Designing a minibinder against a glycerophosphodiester phosphodiesterase

The target is a glycerophosphodiester phosphodiesterase from Gammaproteobacteria, possibly just one domain of the enzyme. The binder is a 68-residue miniprotein.

Target sequence: MQMGIGPDYHMLIEETSQPGNIKLTGMVQDAQQNKLVVHPYTVRSDKLPEYTPDVNQLYDALYNKAGVNGLFTDFPDKAVKFLNKE

Starting binder: MKKYIILSPDPKNLNGFTVSLYDPATGSTKTGHAKTQEEALELARKLIRDNLSPDDPDGSFAFEVEKR

Modelled complex:
Amino acid sequence: MQMGIGPDYHMLIEETSQPGNIKLTGMVQDAQQNKLVVHPYTVRSDKLPEYTPDVNQLYDALYNKAGVNGLFTDFPDKAVKFLNKE
Amino acid sequence: MKKYIILSPDPKNLNGFTVSLYDPATGSTKTGHAKTQEEALELARKLIRDNLSPDDPDGSFAFEVEKR
């Protein structure tokens, strides 16, 4: 049985982050310590935050730095490509 | 009401995925397996084509991609 949360991904990364310097809010760690999986929404390659100027940097920030279990995205081809190059 | 396409890495196949269509209106799940990234994306497109509603011919689908 797997319980989880689906937050807006903006809640996982501090607004003060910059390219190459991603700062985490700690929400993923808190959820996972309580045995919850984290699946944020929505990564859009055509509407990226300033701290990740290309979509692969955002996938990296969420999948690898924040450590989310999965994510919602409007471009699943880009997400699977990212994961397969890891 | 959106339907969900879920791509999940297959632990038994390095480049493979389980691709599922979940329809929350009916609670039904349709699942397929793909051995490559390209097959997984094609299976996702096929699931979308085969499950379009007459009342929503453009379809309303959300995509989730899980990490292994």
């Amino acid at each position: 049985m797997q319980m989880g949360i689906g937050p807006d991904y903006h809640m996982l990364i501090e607004e003060t982050s910059q390219p190459g310097n991603i700062k985490l809010t700690g929400m993923v760690q808190d959820a996972q310590q309580n045995k919850l999986v984290v699946h944020p929404y929505t990564v859009r390659s055509d509407k990226l935050p300033e701290y990740t100027p290309d979509v692969n940097q955002l996938y990296d920030a969420l999948y690898n730095k924040a450590g989310v279990n999965g994510l919602f995205t409007d471009f699943p081809d880009k997400a699977v490509k990212f994961l397969n190059k890891e | 009401m959106k339907k969900y396409i879920i791509l999940s890495p297959d632990p038994k196949n390095l480049n493979g995925f389980t691709v599922s269509l979940y329809d929350p209106a009916t609670g039904s799940t349709k699942t397929g397996h793909a051995k490559t990234q390209e097959e997984a994306l094609e299976l996702a497109r096929k699931l979308i084509r085969d499950n379009l509603s007459p009342d929503d011919p453009d379809g309303s689908f959300a995509f989730e991609v899980e990490k292994r």

The site on the target comprises a strand from Gly70 to Thr73, helical residues Tyr63 and Asn64, a helical face from Pro76 to Asn84, and loop residues including His39 and Asn69. The binder's fourth strand pairs with the target strand, while its first helix and second strand meet the helical face.

All structures and binding outcomes here come from computation, and none has been measured. Each design makes one or two replacements in the template, meaning the best design so far, and is compared with it. The starting binder is the first template.

1. The replacement is glutamate 66 to proline, in the binder's fourth strand, where the glutamate rests against target His39. The design is a much poorer predicted binder, with no reliable placement on the target. Proline removes a backbone NH and restricts the chain's shape, which may be costly in this template, though the cause is uncertain.

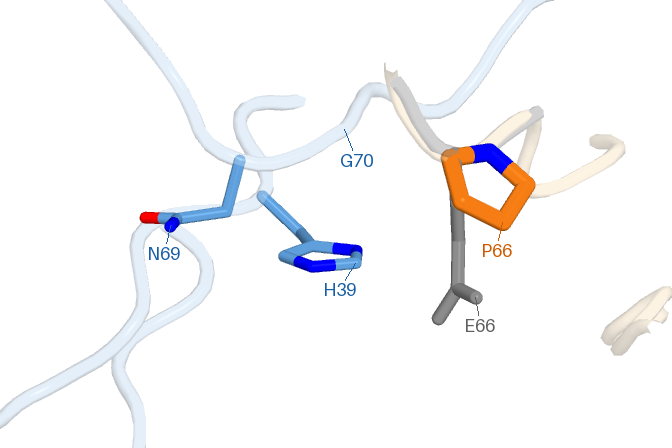
Glutamate 66 to proline near target His39, Asn69 and Gly70, with the old side chain in gray, the new one in orange and target residues in blue. Dashes in these pictures mark polar contacts in a single prediction; the text counts only contacts that most of the models share.

2. This design combines valine 65 to isoleucine with lysine 67 to tryptophan. Val65 pairs its backbone with target Leu71, hydrogen bonds to Tyr63, and sits against Pro76, Ala79 and Val80. Lys67, just past the strand, lies along target Tyr63 and hydrogen bonds to the backbones of Tyr63 and Asn69. The result is a far poorer predicted binder that finds no dependable binding position. Added bulk may crowd the site, but neither replacement can be singled out.

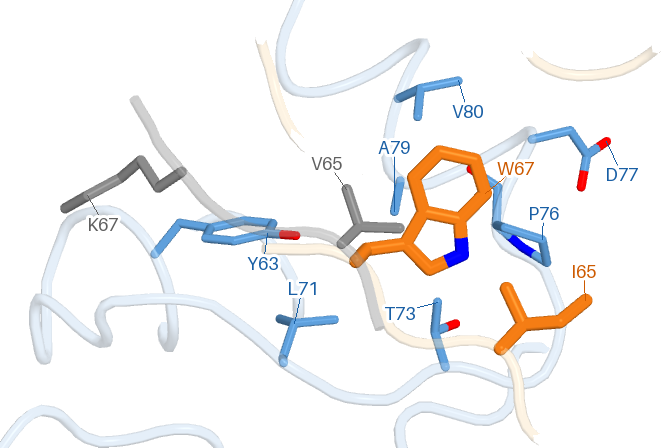
Valine 65 to isoleucine and lysine 67 to tryptophan, laid onto the earlier pose, with target Tyr63, Leu71, Pro76, Ala79 and Val80.

3. Next comes valine 65 to asparagine, changing the side chain that nestles among target Pro76, Ala79 and Val80. This makes a much poorer predicted binder, and no convincing complex forms. Asparagine is similar in size, but it probably brings a polar amide into a nonpolar pocket, and it favors strands less than valine does.

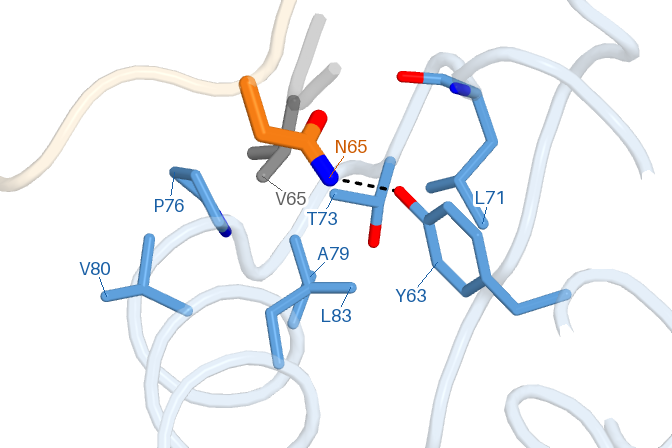
Valine 65 to asparagine, with target Tyr63, Leu71, Pro76, Ala79, Val80 and Leu83.

4. In the binder's first helix, the replacement is leucine 41 to tyrosine. The leucine leans on target Asp77 and Val80. A far poorer predicted binder results, with its position on the target unresolved. The space between the helices may suit a flexible aliphatic side chain better than a long, rigid ring ending in a hydroxyl.

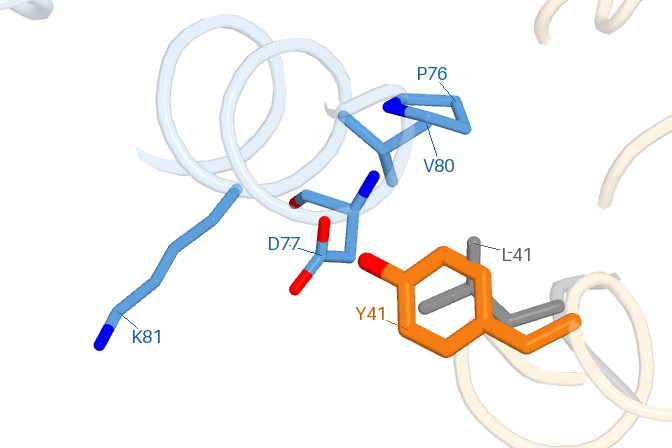
Leucine 41 to tyrosine, facing target Pro76, Asp77, Val80 and Lys81.

5. Here leucine 41 to glutamate accompanies phenylalanine 63 to glutamate. Leu41 touches target Asp77 and Val80, while Phe63 covers Pro76 and pairs its backbone with Thr73. Together they give a much poorer predicted binder. The binder shifts: Glu41 now meets target Phe72, Glu63 has no stable contact, and binder Phe17 and Gln37 both leave Val80. Two negative charges on a largely nonpolar surface near target Asp77 are a plausible cause, though their shares are unknown.

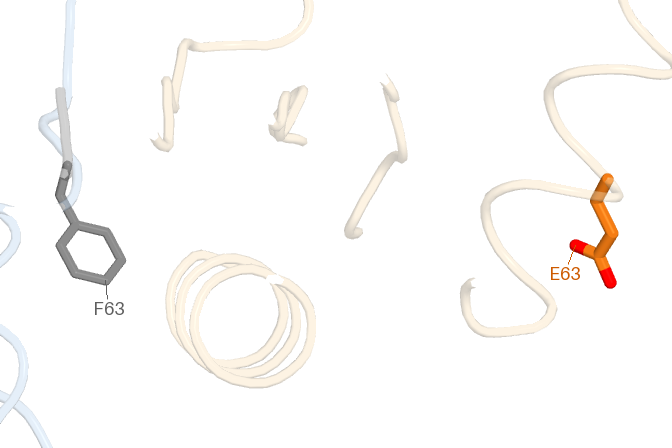
Phenylalanine 63 to glutamate, with the old binder laid onto the new pose and no target residue near enough to draw.

6. The replacement is phenylalanine 17 to leucine, in the binder's second strand, where the ring touches target Val80 and Asn84. This design is about as good a predicted binder as the template, which stays in place. Leu17 keeps the Val80 contact but no longer reaches Asn84. Covering the valine with a nonpolar group seems to matter more than having a ring.

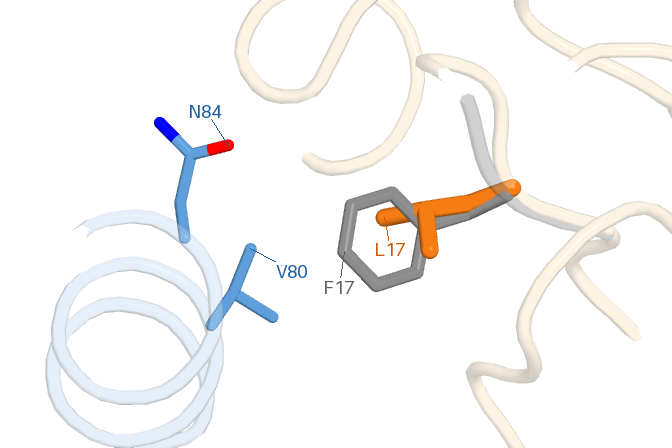
Phenylalanine 17 to leucine, beside target Val80 and Asn84.

7. Two strand neighbors change, phenylalanine 63 to serine and glutamate 64 to serine. Phe63 lies on target Pro76 and pairs with Thr73, and Glu64 hydrogen bonds to His39 and touches both it and Phe72. The pair yields a far poorer predicted binder with no trustworthy docking position. Serines could in principle keep the backbone pairing, so lost side-chain coverage on one or both faces of the strand is the likelier explanation.

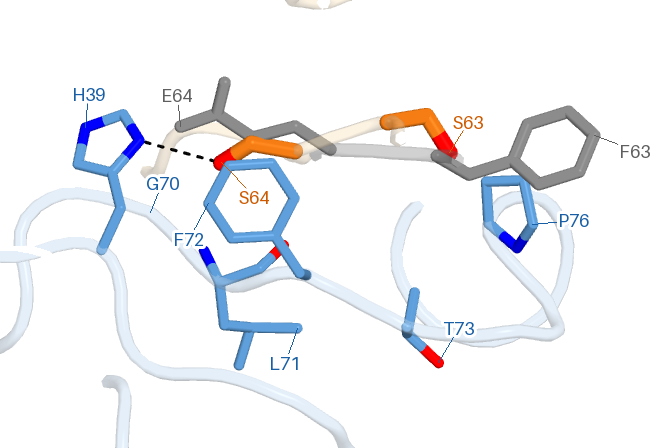
Phenylalanine 63 to serine and glutamate 64 to serine, with target His39, Leu71, Phe72, Thr73 and Pro76.

8. This design carries lysine 67 to isoleucine. The lysine stretches along target Tyr63, hydrogen bonds to its backbone, and makes a backbone pairing with Asn69. It is a much poorer predicted binder, and the model cannot place it with confidence. Isoleucine is shorter and has no side-chain donor, so it probably forfeits the bond to the Tyr63 backbone.

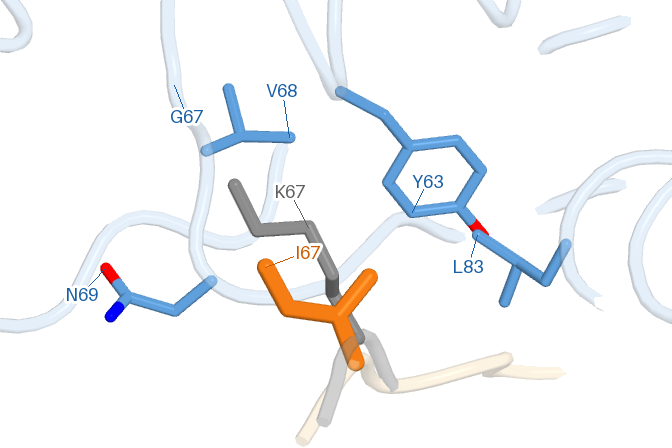
Lysine 67 to isoleucine, near target Tyr63, Gly67, Val68, Asn69 and Leu83.

9. Phenylalanine 63 to isoleucine is paired with lysine 67 to leucine. The old residues hold opposite ends of the paired segment, Phe63 at target Thr73 and Pro76, and Lys67 at Tyr63 and Asn69. The outcome is a far poorer predicted binder, lacking a well-defined complex. Both the ring over Pro76 and the lysine's donor group are gone, and this design alone cannot separate their effects.

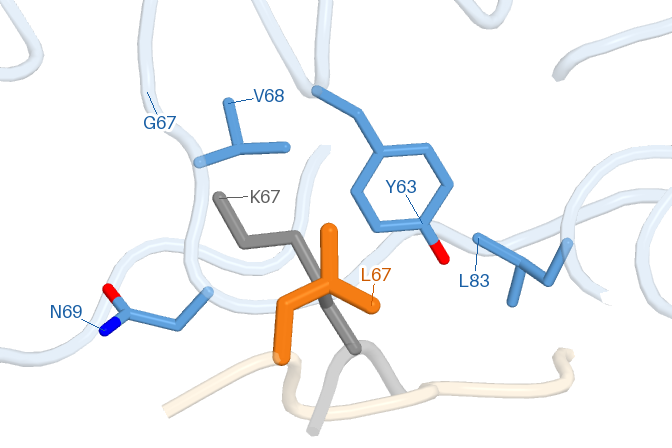
Lysine 67 to leucine, with target Tyr63, Gly67, Val68, Asn69 and Leu83.

10. The replacements are tyrosine 4 to alanine and glutamine 37 to methionine. Tyr4, in the first strand, touches target Phe72. Gln37, in the first helix, contacts target Val80 and Lys81 and hydrogen bonds to Asn84. This is a much poorer predicted binder, without a credible binding arrangement. Alanine might weaken the binder's sheet or its contact with Phe72, or methionine might fit badly against the target helix.

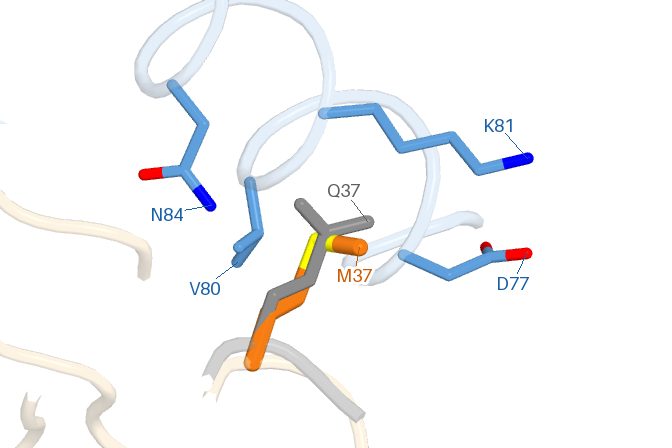
Glutamine 37 to methionine, opposite target Asp77, Val80, Lys81 and Asn84.

11. The replacement is lysine 67 to arginine, at the residue that grips target Tyr63 and Asn69. The design is neither a better nor a poorer predicted binder to any clear degree, so the template is unchanged. Arg67 reproduces the lysine's contacts, although binder Gln37 slips off target Lys81. This supports the idea that position 67 needs a long side chain with a positively charged, hydrogen-bonding tip.

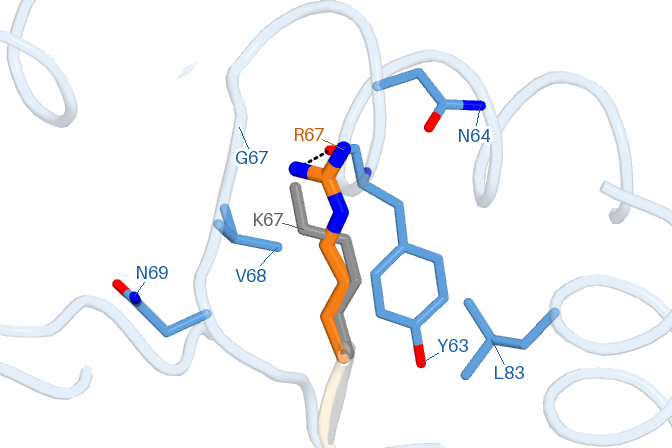
Lysine 67 to arginine, with target Tyr63, Asn64, Gly67, Val68 and Asn69.

12. Back in the binder's first helix, the change is glutamine 37 to phenylalanine. The glutamine touches target Val80 and Lys81 and hydrogen bonds to Asn84. Out comes a far poorer predicted binder, with no settled position on the target. The hydrogen bond is no longer possible, but the ring may also simply be too bulky for the gap between the helices.

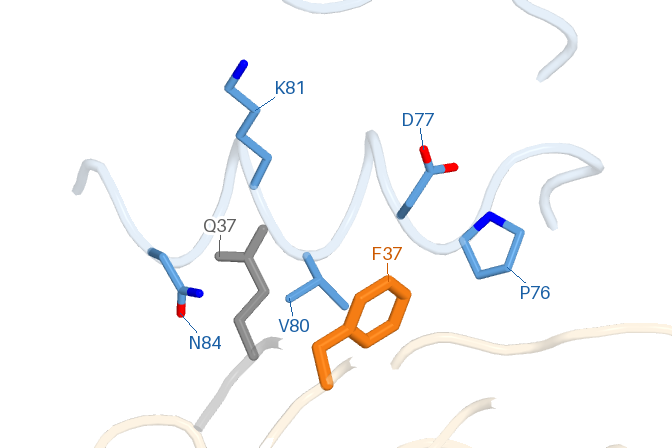
Glutamine 37 to phenylalanine, opposite target Asp77, Val80, Lys81 and Asn84.

13. This design has lysine 67 to leucine alone, altering the residue that bonds to the backbones of target Tyr63 and Asn69. It is a much poorer predicted binder and cannot be placed reliably. This replacement alone could therefore account for design 9, leaving isoleucine at position 63 unjudged. As with isoleucine at 67, a purely nonpolar side chain seems unable to stand in for the lysine.

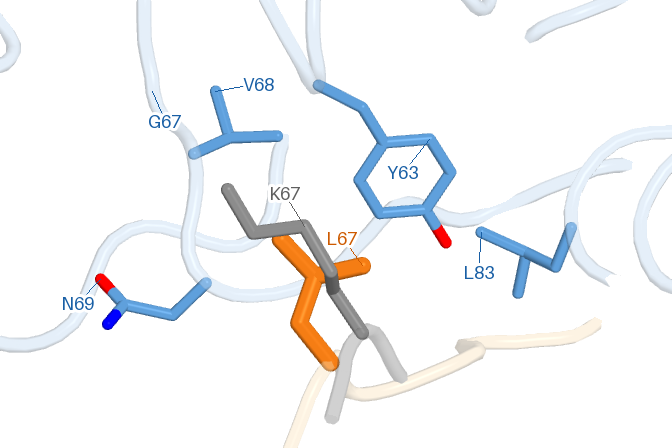
Lysine 67 to leucine, near target Tyr63, Gly67, Val68, Asn69 and Leu83.

14. The replacement is glutamate 64 to leucine. The glutamate hydrogen bonds to target His39 and lies against it and Phe72. This design is a better predicted binder and becomes the template. Leu64 touches target His39, Gly70, Leu71 and Phe72. Elsewhere in the binder, Glu66 takes over hydrogen bonding to His39, Lys67 reaches Leu83, and Val65 loses touch with Val80. Leucine probably covers this face of the target strand well without the cost of partly burying a charge.

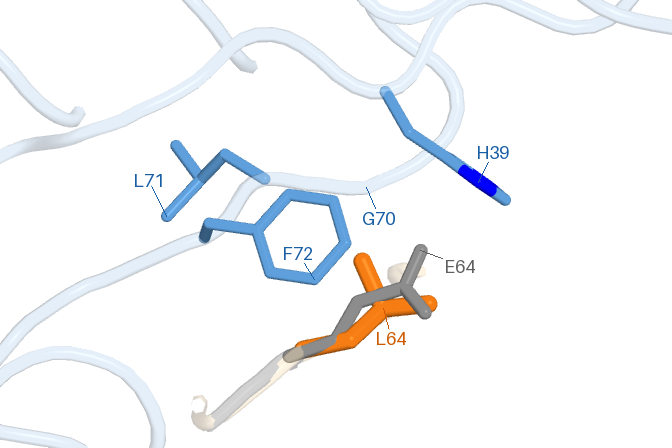
Glutamate 64 to leucine, against target His39, Gly70, Leu71 and Phe72.

15. With Leu64 in place, the change is glutamate 66 to proline. In this template the glutamate hydrogen bonds to target His39. The design is a poorer predicted binder and is set aside. Pro66 only grazes target Tyr63, Asn69, Gly70 and Leu83, while binder Leu7 gains contact with Val80 and Lys67 leaves Leu83. Losing the His39 bond with little in return may explain the decline.

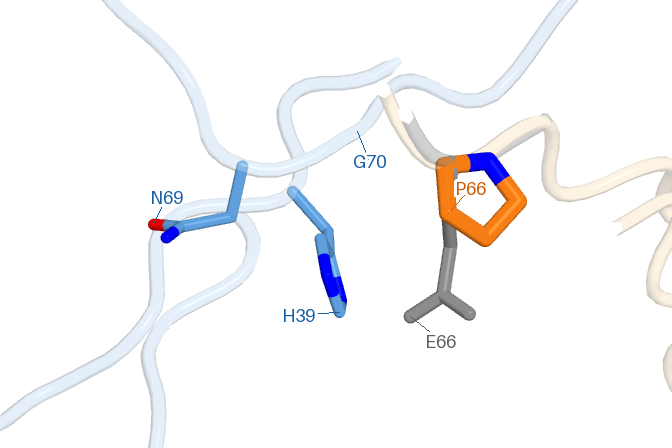
Glutamate 66 to proline, near target His39, Asn69 and Gly70.

16. Two helix residues change, glutamine 37 to alanine and glutamate 38 to aspartate. Gln37 touches target Val80 and hydrogen bonds to Asn84, whereas Glu38 has no lasting target contact. The result is a better predicted binder, and both replacements enter the template. Ala37 still touches Val80, and Asp38 stays off the interface. Binder Asn15 now contacts Asn84 and makes a backbone hydrogen bond with it, Leu41 reaches Pro76, and Lys67 leaves Leu83. A small residue at 37 may let the surfaces settle closer, which fits the phenylalanine result, but a contribution from Asp38 cannot be excluded.

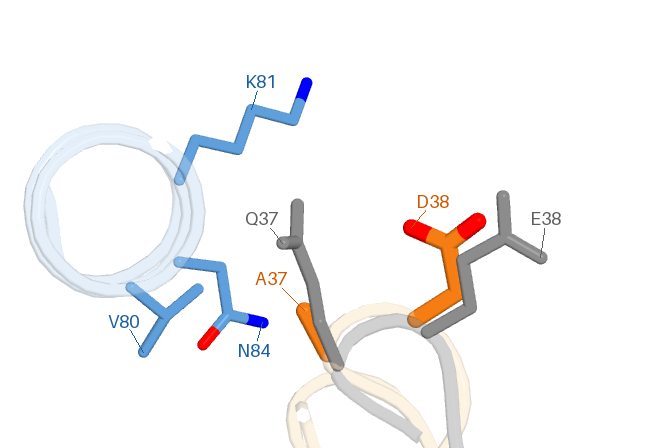
Glutamine 37 to alanine and glutamate 38 to aspartate, with target Val80, Lys81 and Asn84.

17. This design joins phenylalanine 17 to asparagine with leucine 64 to asparagine. Phe17 rests on target Val80 and Asn84, and Leu64 spans His39, Gly70, Leu71 and Phe72. That makes a far poorer predicted binder, which is not kept. Asn17 has no stable contact, binder Asn15 leaves Asn84, and Ala37 leaves Val80. Asn64 still touches His39 and Phe72 and hydrogen bonds to His39 and the Leu71 backbone, while binder Glu66 and Lys67 gain contact with His39 and Leu83, respectively. These gains apparently cannot offset the lost nonpolar coverage, though either replacement could be responsible.

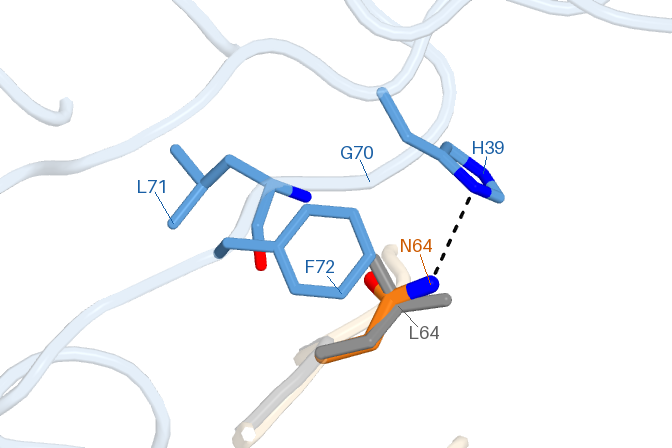
Leucine 64 to asparagine, with target His39, Gly70, Leu71 and Phe72.

18. The replacements are tyrosine 4 to threonine and glutamate 66 to proline. Tyr4 lies against target Phe72, and Glu66 in this template only brushes His39, Asn69, Gly70 and Leu83. This design is a better predicted binder and becomes the template. Thr4 has only a faint contact with Phe72, and Pro66 skims Tyr63, Asn69, Gly70 and Leu83. Binder Leu64 loses Gly70 and Val65 loses Pro76, so the contacts do not explain the gain. Proline may cost less now that Glu66 has no real contact to give up, and threonine may suit the binder's sheet, but neither is tested alone in this template.

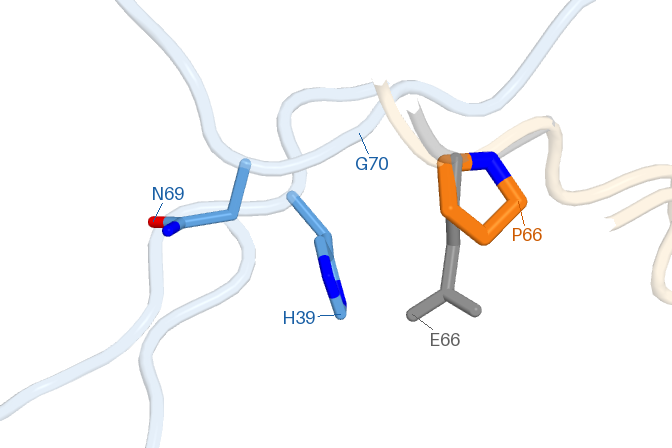
Glutamate 66 to proline, with target His39, Asn69 and Gly70.

The best design overall is design 18, which carries Thr4, Ala37, Asp38, Leu64 and Pro66. It is a far better predicted binder than the starting sequence, and its interface is modelled with confidence.

Final binder: MKKTIILSPDPKNLNGFTVSLYDPATGSTKTGHAKTADEALELARKLIRDNLSPDDPDGSFAFLVPKR

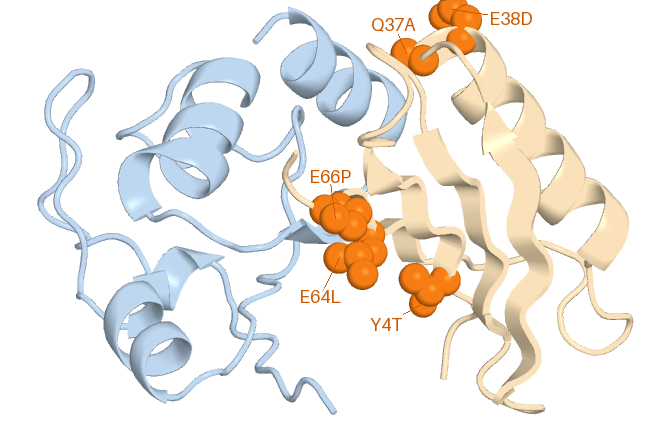
The whole final complex, with the target in pale blue, the binder in pale orange, and side chains that differ from the start as orange spheres.

For this target, the predictions favor a binder strand whose backbone at positions 63, 65 and 67 pairs with target Thr73, Leu71 and Asn69. Along it they favor leucine at 64 over target His39 and Phe72, valine at 65 toward Ala79, and lysine or arginine at 67 to reach the Tyr63 backbone. Phenylalanine at 63, covering Pro76, is the best-supported choice, although it is never replaced alone.

Around target Val80, they favor nonpolar side chains of the right size: phenylalanine or leucine at binder position 17, leucine at 41, and probably a small residue such as alanine at 37. In the final model, binder Leu7, Pro9 and Ala62 add contacts with Val80, Leu83 and Phe72, respectively, while Asn15 and Arg68 hydrogen bond to Asn84.

The predictions argue against aromatic rings at binder positions 37 and 41, asparagine at 65, and aliphatic residues at 67. Paired replacements also caution against polar residues at 17, 41 and 63. Proline at 66 depends on context: it gives a poorer predicted binder in two earlier templates and is favored only together with Thr4, in a template that already has Ala37, Asp38 and Leu64.